Designing a minibinder against a DUF2507 domain-containing protein

The target is a DUF2507 domain-containing protein from Lacticaseibacillus.

Target sequence: MADAQYTNLINTEESTPYFGQMMLRDVMIPQLLGQNTSGIMYFAGRDLAVKLPVGDERIPELFAALGLGTLQIGKIKTKLRNYTLSGTPVTTRIKNFKDADFQFEAGLLAQLIQQVLGMTTEAASKVDRHAGTVDFIVSIDPSEEQTIISATRRDRG

Starting binder sequence: MKTSTTKVSAGGKFISQEGLPPGVTADPDGLIFDDEATDDQIAEAILKALKELRKQYKEYVKKNLLR

Structure prediction before any mutation:
């Protein structure tokens, strides 16, 4: 039951204002990490995915549970996938922080897909400030094998 | 005539122009794709950029967290 602590946290009801989340994400983390914030956060997102494995079809539920926004699955091709993140968590950060990026979300998404497929996966992000959304472009290398990390016994979907 | 381009974030300041496919330009914040870039070129560029970022990140961790 080594992973039970994270599973319990996912099911915890929480009522946290966006103010506190934005102060940590968009003020304190950049203050600590400086110009390296974007790169470090990408790998922090990948590390979180290892702790929170989900099936491919349940990735949007995890994004919602983490308070990151509503993730819509776009085109899925062998080497390239498109996703769009939207909702109040996204628009609030974009509106209030000129330099807000979504590299944590890109890393989380890339690693979640990588550990389902067992293929090297990386992601880039594009903020659409007009639409108030973020597009993720996910690149998959079928020729390079990676460790599969399965979600615990769960079938939803 | 101006060409259409798309800019994406791919790891910020660690991206190098070296090894990027045609139609793709490194930017301090990411990658810039021509509107004619193919899916294969886009996929290849993203893989290269983030693999390079991972290499630089490992060096950063070693220099700043390990003695």

Every structure and outcome here is a computed prediction, not a laboratory measurement.

Does Leu50Lys, in the binder's helix, give better predicted affinity than the starting design has?

Result: Yes, and this becomes the working design. Leucine rests against target Tyr42 and Glu122. Lysine keeps both contacts and adds hydrogen bonds to target Gln103 and the Ala123 backbone. A long chain with a polar tip seems to suit this partly polar site, even though binder Lys51 loses its salt bridges.

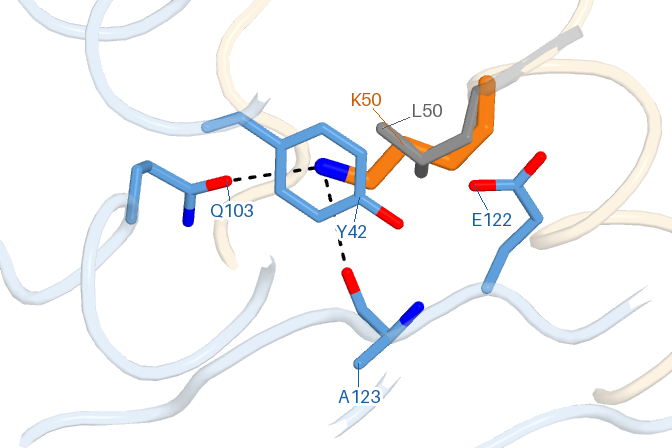
Leu50Lys near target Tyr42, Gln103, Glu122 and Ala123, with the old side chain gray, the new one orange and target residues blue. Only one of the repeated predictions is pictured each time, with dashes for its possible hydrogen bonds; a bond that most other predictions lack is treated as absent in the text.

Is a variant with Ser9His in a binder loop, plus Leu47Glu and Lys50Phe in the helix, worth pursuing?

Result: No, it is predicted to bind worse, and is set aside. Phe50 cannot make lysine's hydrogen bonds, and His9 loses one to target Gln103. Glu47 bonds to target Ser139 but brings negative charge near Glu122. Any of these could contribute.

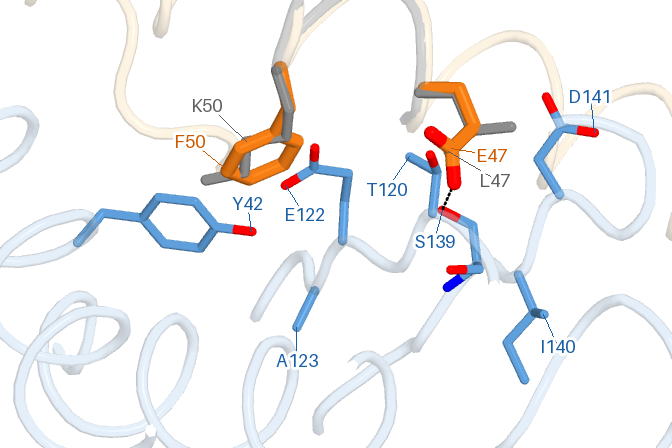
Lys50Phe and Leu47Glu, with target residues including Tyr42, Glu122, Ala123 and Ser139.

Would Thr5Val and Thr6Trp in the binder's first strand, with Gly11Ile in the following loop, mature affinity?

Result: Yes, predicted affinity improves, and all three join the working design. Thr6 touches only target Lys126, whereas tryptophan's broad ring covers Ala124 to Lys126 and Asp135 to Ile137. Ile11 trades a backbone hydrogen bond for contact with target Asn36 and Gly39, while Val5 only grazes the target. Binder Lys7 also gains a salt bridge to target Asp101. The added coverage plausibly helps.

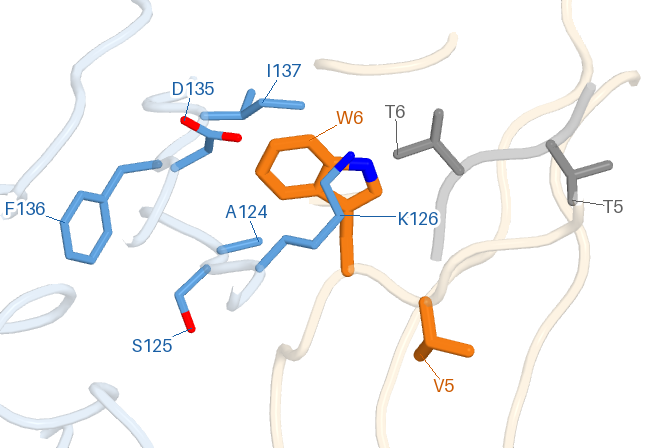
Thr6Trp and Thr5Val by target Ala124 to Lys126 and Asp135 to Ile137, with the old binder laid onto the new pose.

What does Gly30Ser, in the binder's third strand, do to affinity?

Result: Predicted affinity stays about level, so the working design stands. Neither residue has a lasting contact with the target, and only small contact changes occur elsewhere.

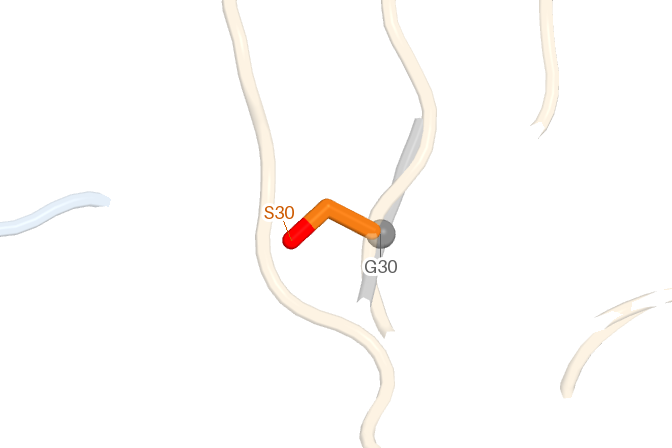
Gly30Ser, with no target residue close enough to draw.

Is it true that Ile11His in the loop and Phe33Met in the third strand would impair recognition?

Result: True, predicted recognition is far poorer, and both are dropped. The more polar His11 touches target Gln35 instead of Asn36 and Gly39, and Met33 loses phenylalanine's faint contact with target Ile137. Binder Ser9 also loses its hydrogen bond to target Ser38, so a disturbed loop may be part of the cost.

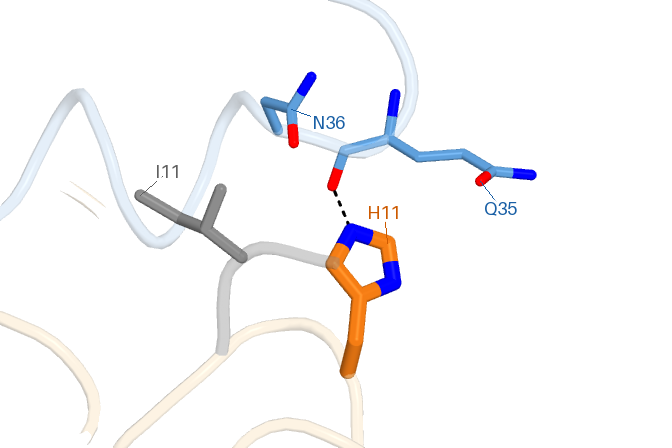
Ile11His near target Gln35 and Asn36, with the old binder laid onto the new pose.

Do Ser9Val in the loop and Leu53Trp in the helix give better affinity than the working design has?

Result: No, predicted affinity is far poorer, and neither is kept. Valine lacks the hydroxyl with which Ser9 bonds to target Ser38. Leu53 fits against target Gly39, Tyr42 and Phe43, but tryptophan only brushes Phe43, perhaps because it is too bulky for that spot.

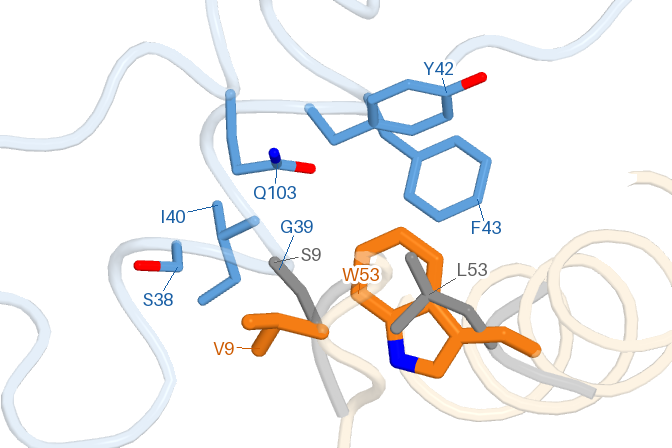
Ser9Val and Leu53Trp, with target residues including Ser38, Gly39, Tyr42 and Phe43.

Is Lys58Glu, in the helix, worth pursuing?

Result: Not for binding, which is predicted to be about the same, so Lys58 stays. Neither side chain engages the target, which probably explains why reversing the charge matters so little.

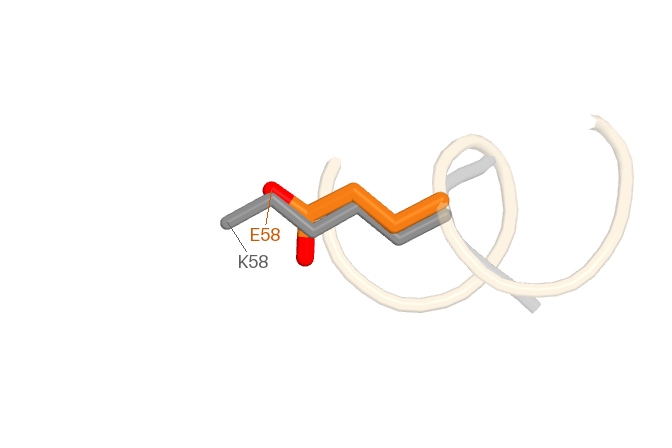
Lys58Glu, with no target residue near enough to show.

Would Phe33Leu in the third strand, with Leu53Lys and Arg54Leu in the helix, count as affinity maturation?

Result: No, predicted affinity erodes sharply, and the variant is discarded. The charged Lys53 loses leucine's contacts with the target's aromatic patch. Leu54 still touches target Phe43 and removes a positive charge near Arg46, but forfeits the salt bridge to Glu122. Leu33 skims target Ile137 as before, so the helix substitutions are the likelier causes.

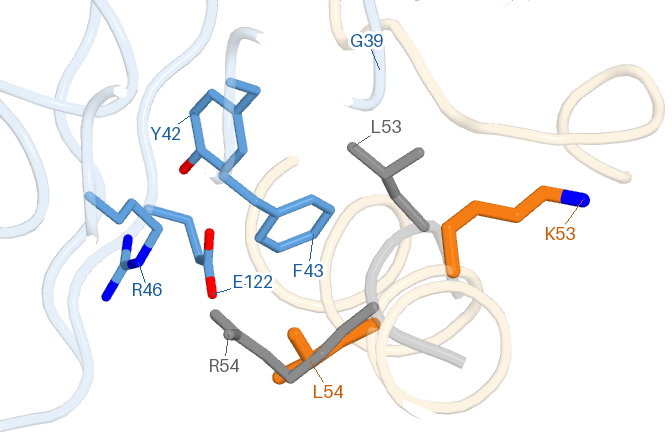
Arg54Leu and Leu53Lys beside target Gly39, Tyr42, Phe43, Arg46 and Glu122.

What happens to affinity with Trp6Thr and Ile11Gly, which restore two starting residues?

Result: Predicted affinity falls, so Trp6 and Ile11 stay. Thr6 reaches only target Lys126, Gly11 returns to a backbone bond with Gly39, and binder Lys7 loses its salt bridge. Since Val5 is still present, this step suggests that the earlier gain depends on Trp6, Ile11 or both.

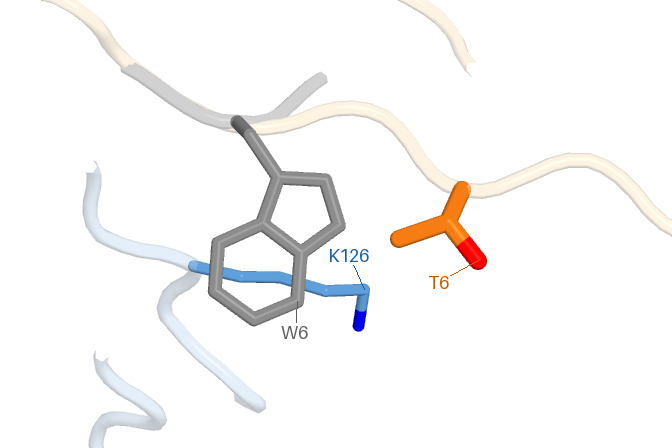
Trp6Thr near target Lys126, with the old binder laid onto the new pose.

Would Ile42Ser, in the helix, impair recognition?

Result: Yes, predicted recognition suffers, and Ile42 is retained. Isoleucine lies against two hydrophobic target residues, Leu80 and Ile137. The small, polar serine reaches neither and only brushes Ser139, probably leaving that greasy surface poorly covered.

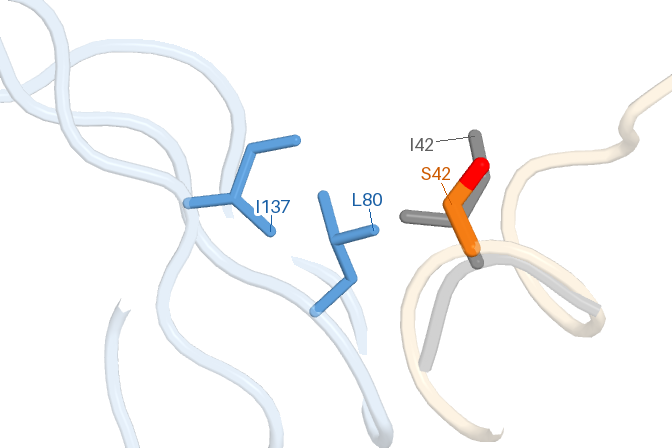
Ile42Ser beside target Leu80 and Ile137.

Do Lys7Leu in the first strand, with Lys50Arg and Leu53Phe in the helix, improve on the working design's affinity?

Result: No, predicted affinity is far lower, and none is adopted. Leu7 loses the salt bridge to target Asp101. Arg50 pairs with target Glu122 but gives up Tyr42, Gln103 and Ala123. Phe53 holds none of leucine's contacts, hinting that hydrophobicity alone is not enough there.

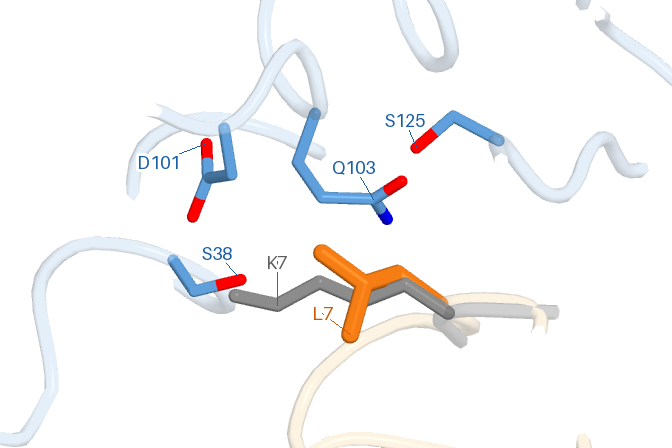
Lys7Leu with target Ser38, Asp101, Gln103 and Ser125.

Is the combination of Trp6Thr, Ile11Val and Lys50Pro worth pursuing?

Result: No, it is predicted to bind far worse, and is set aside. The binder shifts on the target, Thr6 touches only target Lys126, and Val11 and Pro50 make no stable contact. Proline also lacks a backbone hydrogen-bond donor and may distort the helix, though three sites change at once.

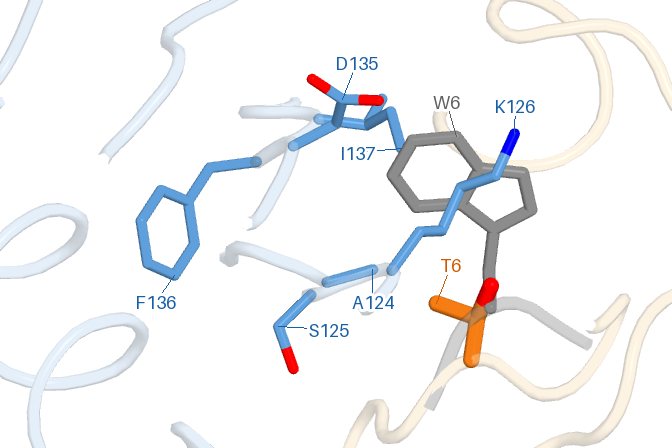
Trp6Thr beside target Ala124 to Lys126 and Asp135 to Ile137.

Would Lys7Arg in the first strand and Ile11Val in the loop mature affinity?

Result: No, predicted affinity declines, and the working design stands. Both new residues keep their predecessors' target partners, so their own contacts do not explain the decline. Elsewhere, binder Ser9 loses its bond to target Ser38 and binder Leu53 leaves target Tyr42, which may reflect a subtly poorer fit.

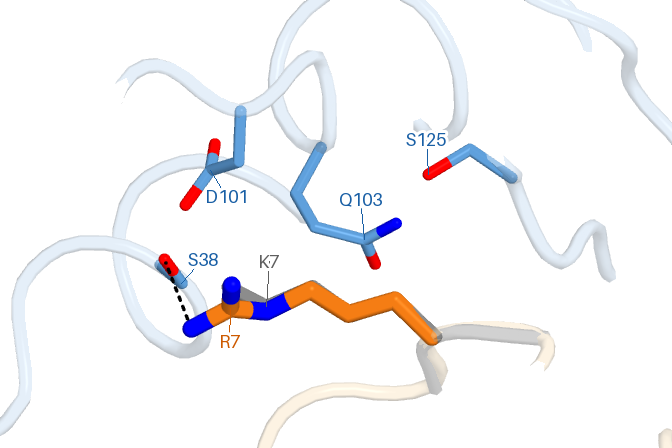
Lys7Arg with target Ser38, Asp101, Gln103 and Ser125.

What do Val5Lys and Trp6Thr in the first strand, with Leu53Asp in the helix, do to affinity?

Result: They greatly reduce it in the prediction, and are dropped. Lys5 is as peripheral as valine, but Thr6 keeps only target Ala124, and the short, charged Asp53 scarcely reaches target Phe43. Two well-packed sites are stripped together, and either could account for the loss.

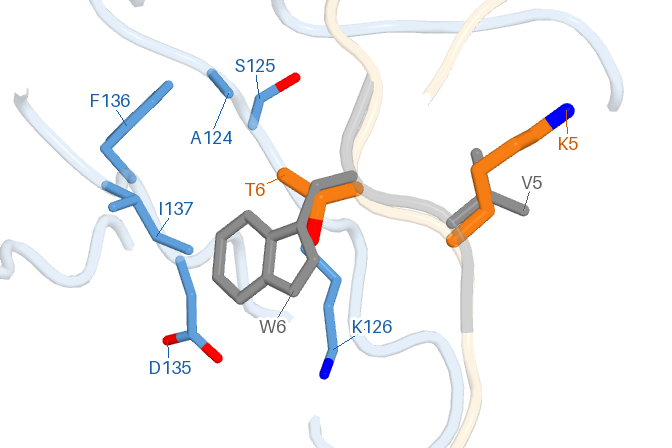
Trp6Thr and Val5Lys by target Ala124 to Lys126 and Asp135 to Ile137.

Is it true that Ile42Ala, in the helix, would impair recognition?

Result: True, predicted recognition is poorer, so Ile42 stays. Like serine, alanine loses target Leu80 and Ile137. Because alanine is nonpolar, the shared problem appears to be insufficient size.

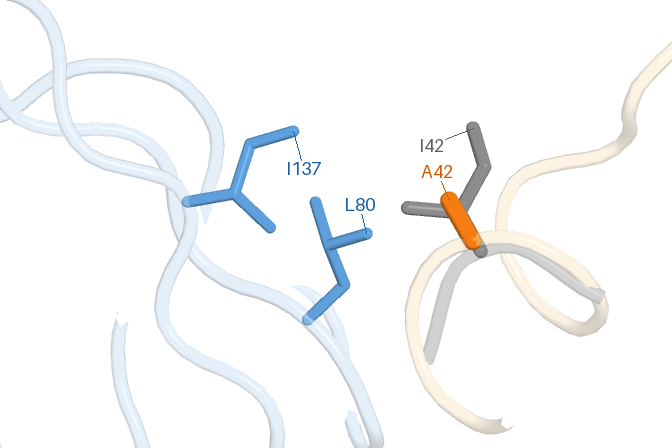
Ile42Ala beside target Leu80 and Ile137.

Do Phe14Pro in a loop and Gly30Ser in the third strand give better affinity than the working design has?

Result: Yes, predicted affinity is better, and both are carried forward. Neither position contacts the target steadily, before or after. Gly30Ser alone is neutral and gives the same small contact changes, which points to Pro14, alone or together with Ser30. Proline might stiffen the loop, but the contacts do not explain the gain.

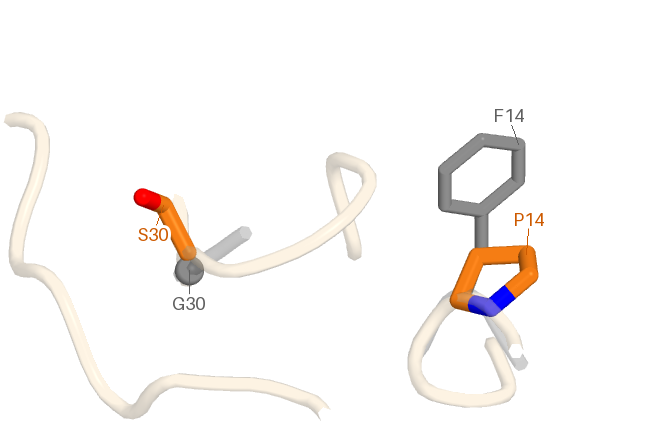
Phe14Pro and Gly30Ser, with no target residue close enough to draw.

Is a variant with Lys7Leu in the first strand, plus Asp39Asn and Lys51Asn in the helix, worth pursuing?

Result: Not for binding, which is predicted to be about equal, so the working design stands. Leu7 and Asn39 lose salt bridges to target Asp101 and Lys77 but keep their packing, and Leu7 retains its backbone bond to Ser125. Position 51 is out of contact either way. These salt bridges therefore seem dispensable, and Lys7Leu is an unlikely main cause of the earlier large loss.

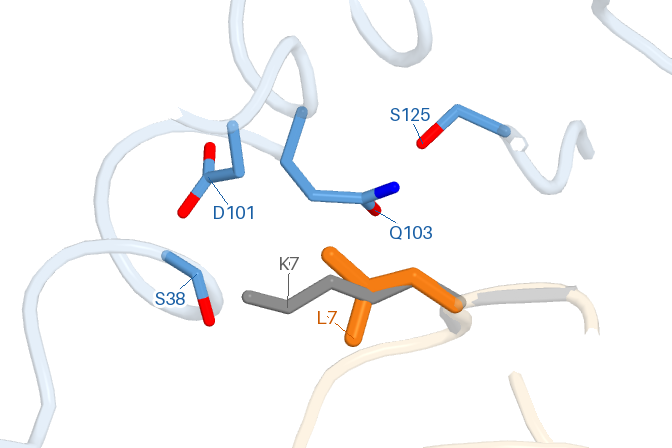
Lys7Leu near target Ser38, Asp101, Gln103 and Ser125.

The best design overall carries Thr5Val, Thr6Trp, Gly11Ile, Phe14Pro, Gly30Ser and Leu50Lys. It is predicted to bind far better than the starting design, with a confidently modelled interface.

Final binder sequence: MKTSVWKVSAIGKPISQEGLPPGVTADPDSLIFDDEATDDQIAEAILKAKKELRKQYKEYVKKNLLR

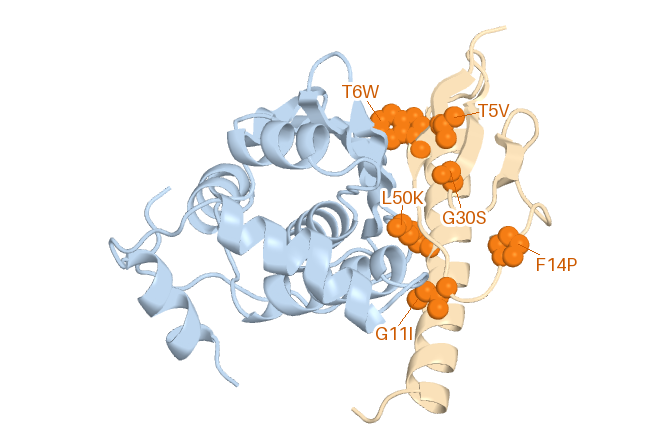
The whole final complex, with the target pale blue, the binder pale orange and side chains that differ from the start as orange spheres.

The predictions favor a binder that grips this target with a strand, a loop and a helix. In the strand and loop, they favor a broad aromatic at position 6 across the target's strands, backbone pairing from position 7 to target Ser125, serine at 9 to bond with target Ser38, and isoleucine at 11 against target Asn36 and Gly39. Proline at 14 seems to help indirectly.

In the helix, they favor a sizeable hydrophobic residue at 42 against target Ile137, lysine at 50 reaching the target's Ala123 backbone, and leucine at 53 against target Tyr42 and Phe43. Binder Ile46, Leu47, Arg54, Tyr57 and Tyr60 complete the interface, though none is tested alone.

The predictions argue against shrinking positions 6 or 42, replacing Lys50 or Ile11, or putting charged or aromatic residues at 53. Except at 42, those warnings rest on combined substitutions. The charges at binder positions 7, 39, 51 and 58 appear to matter less than a close fit.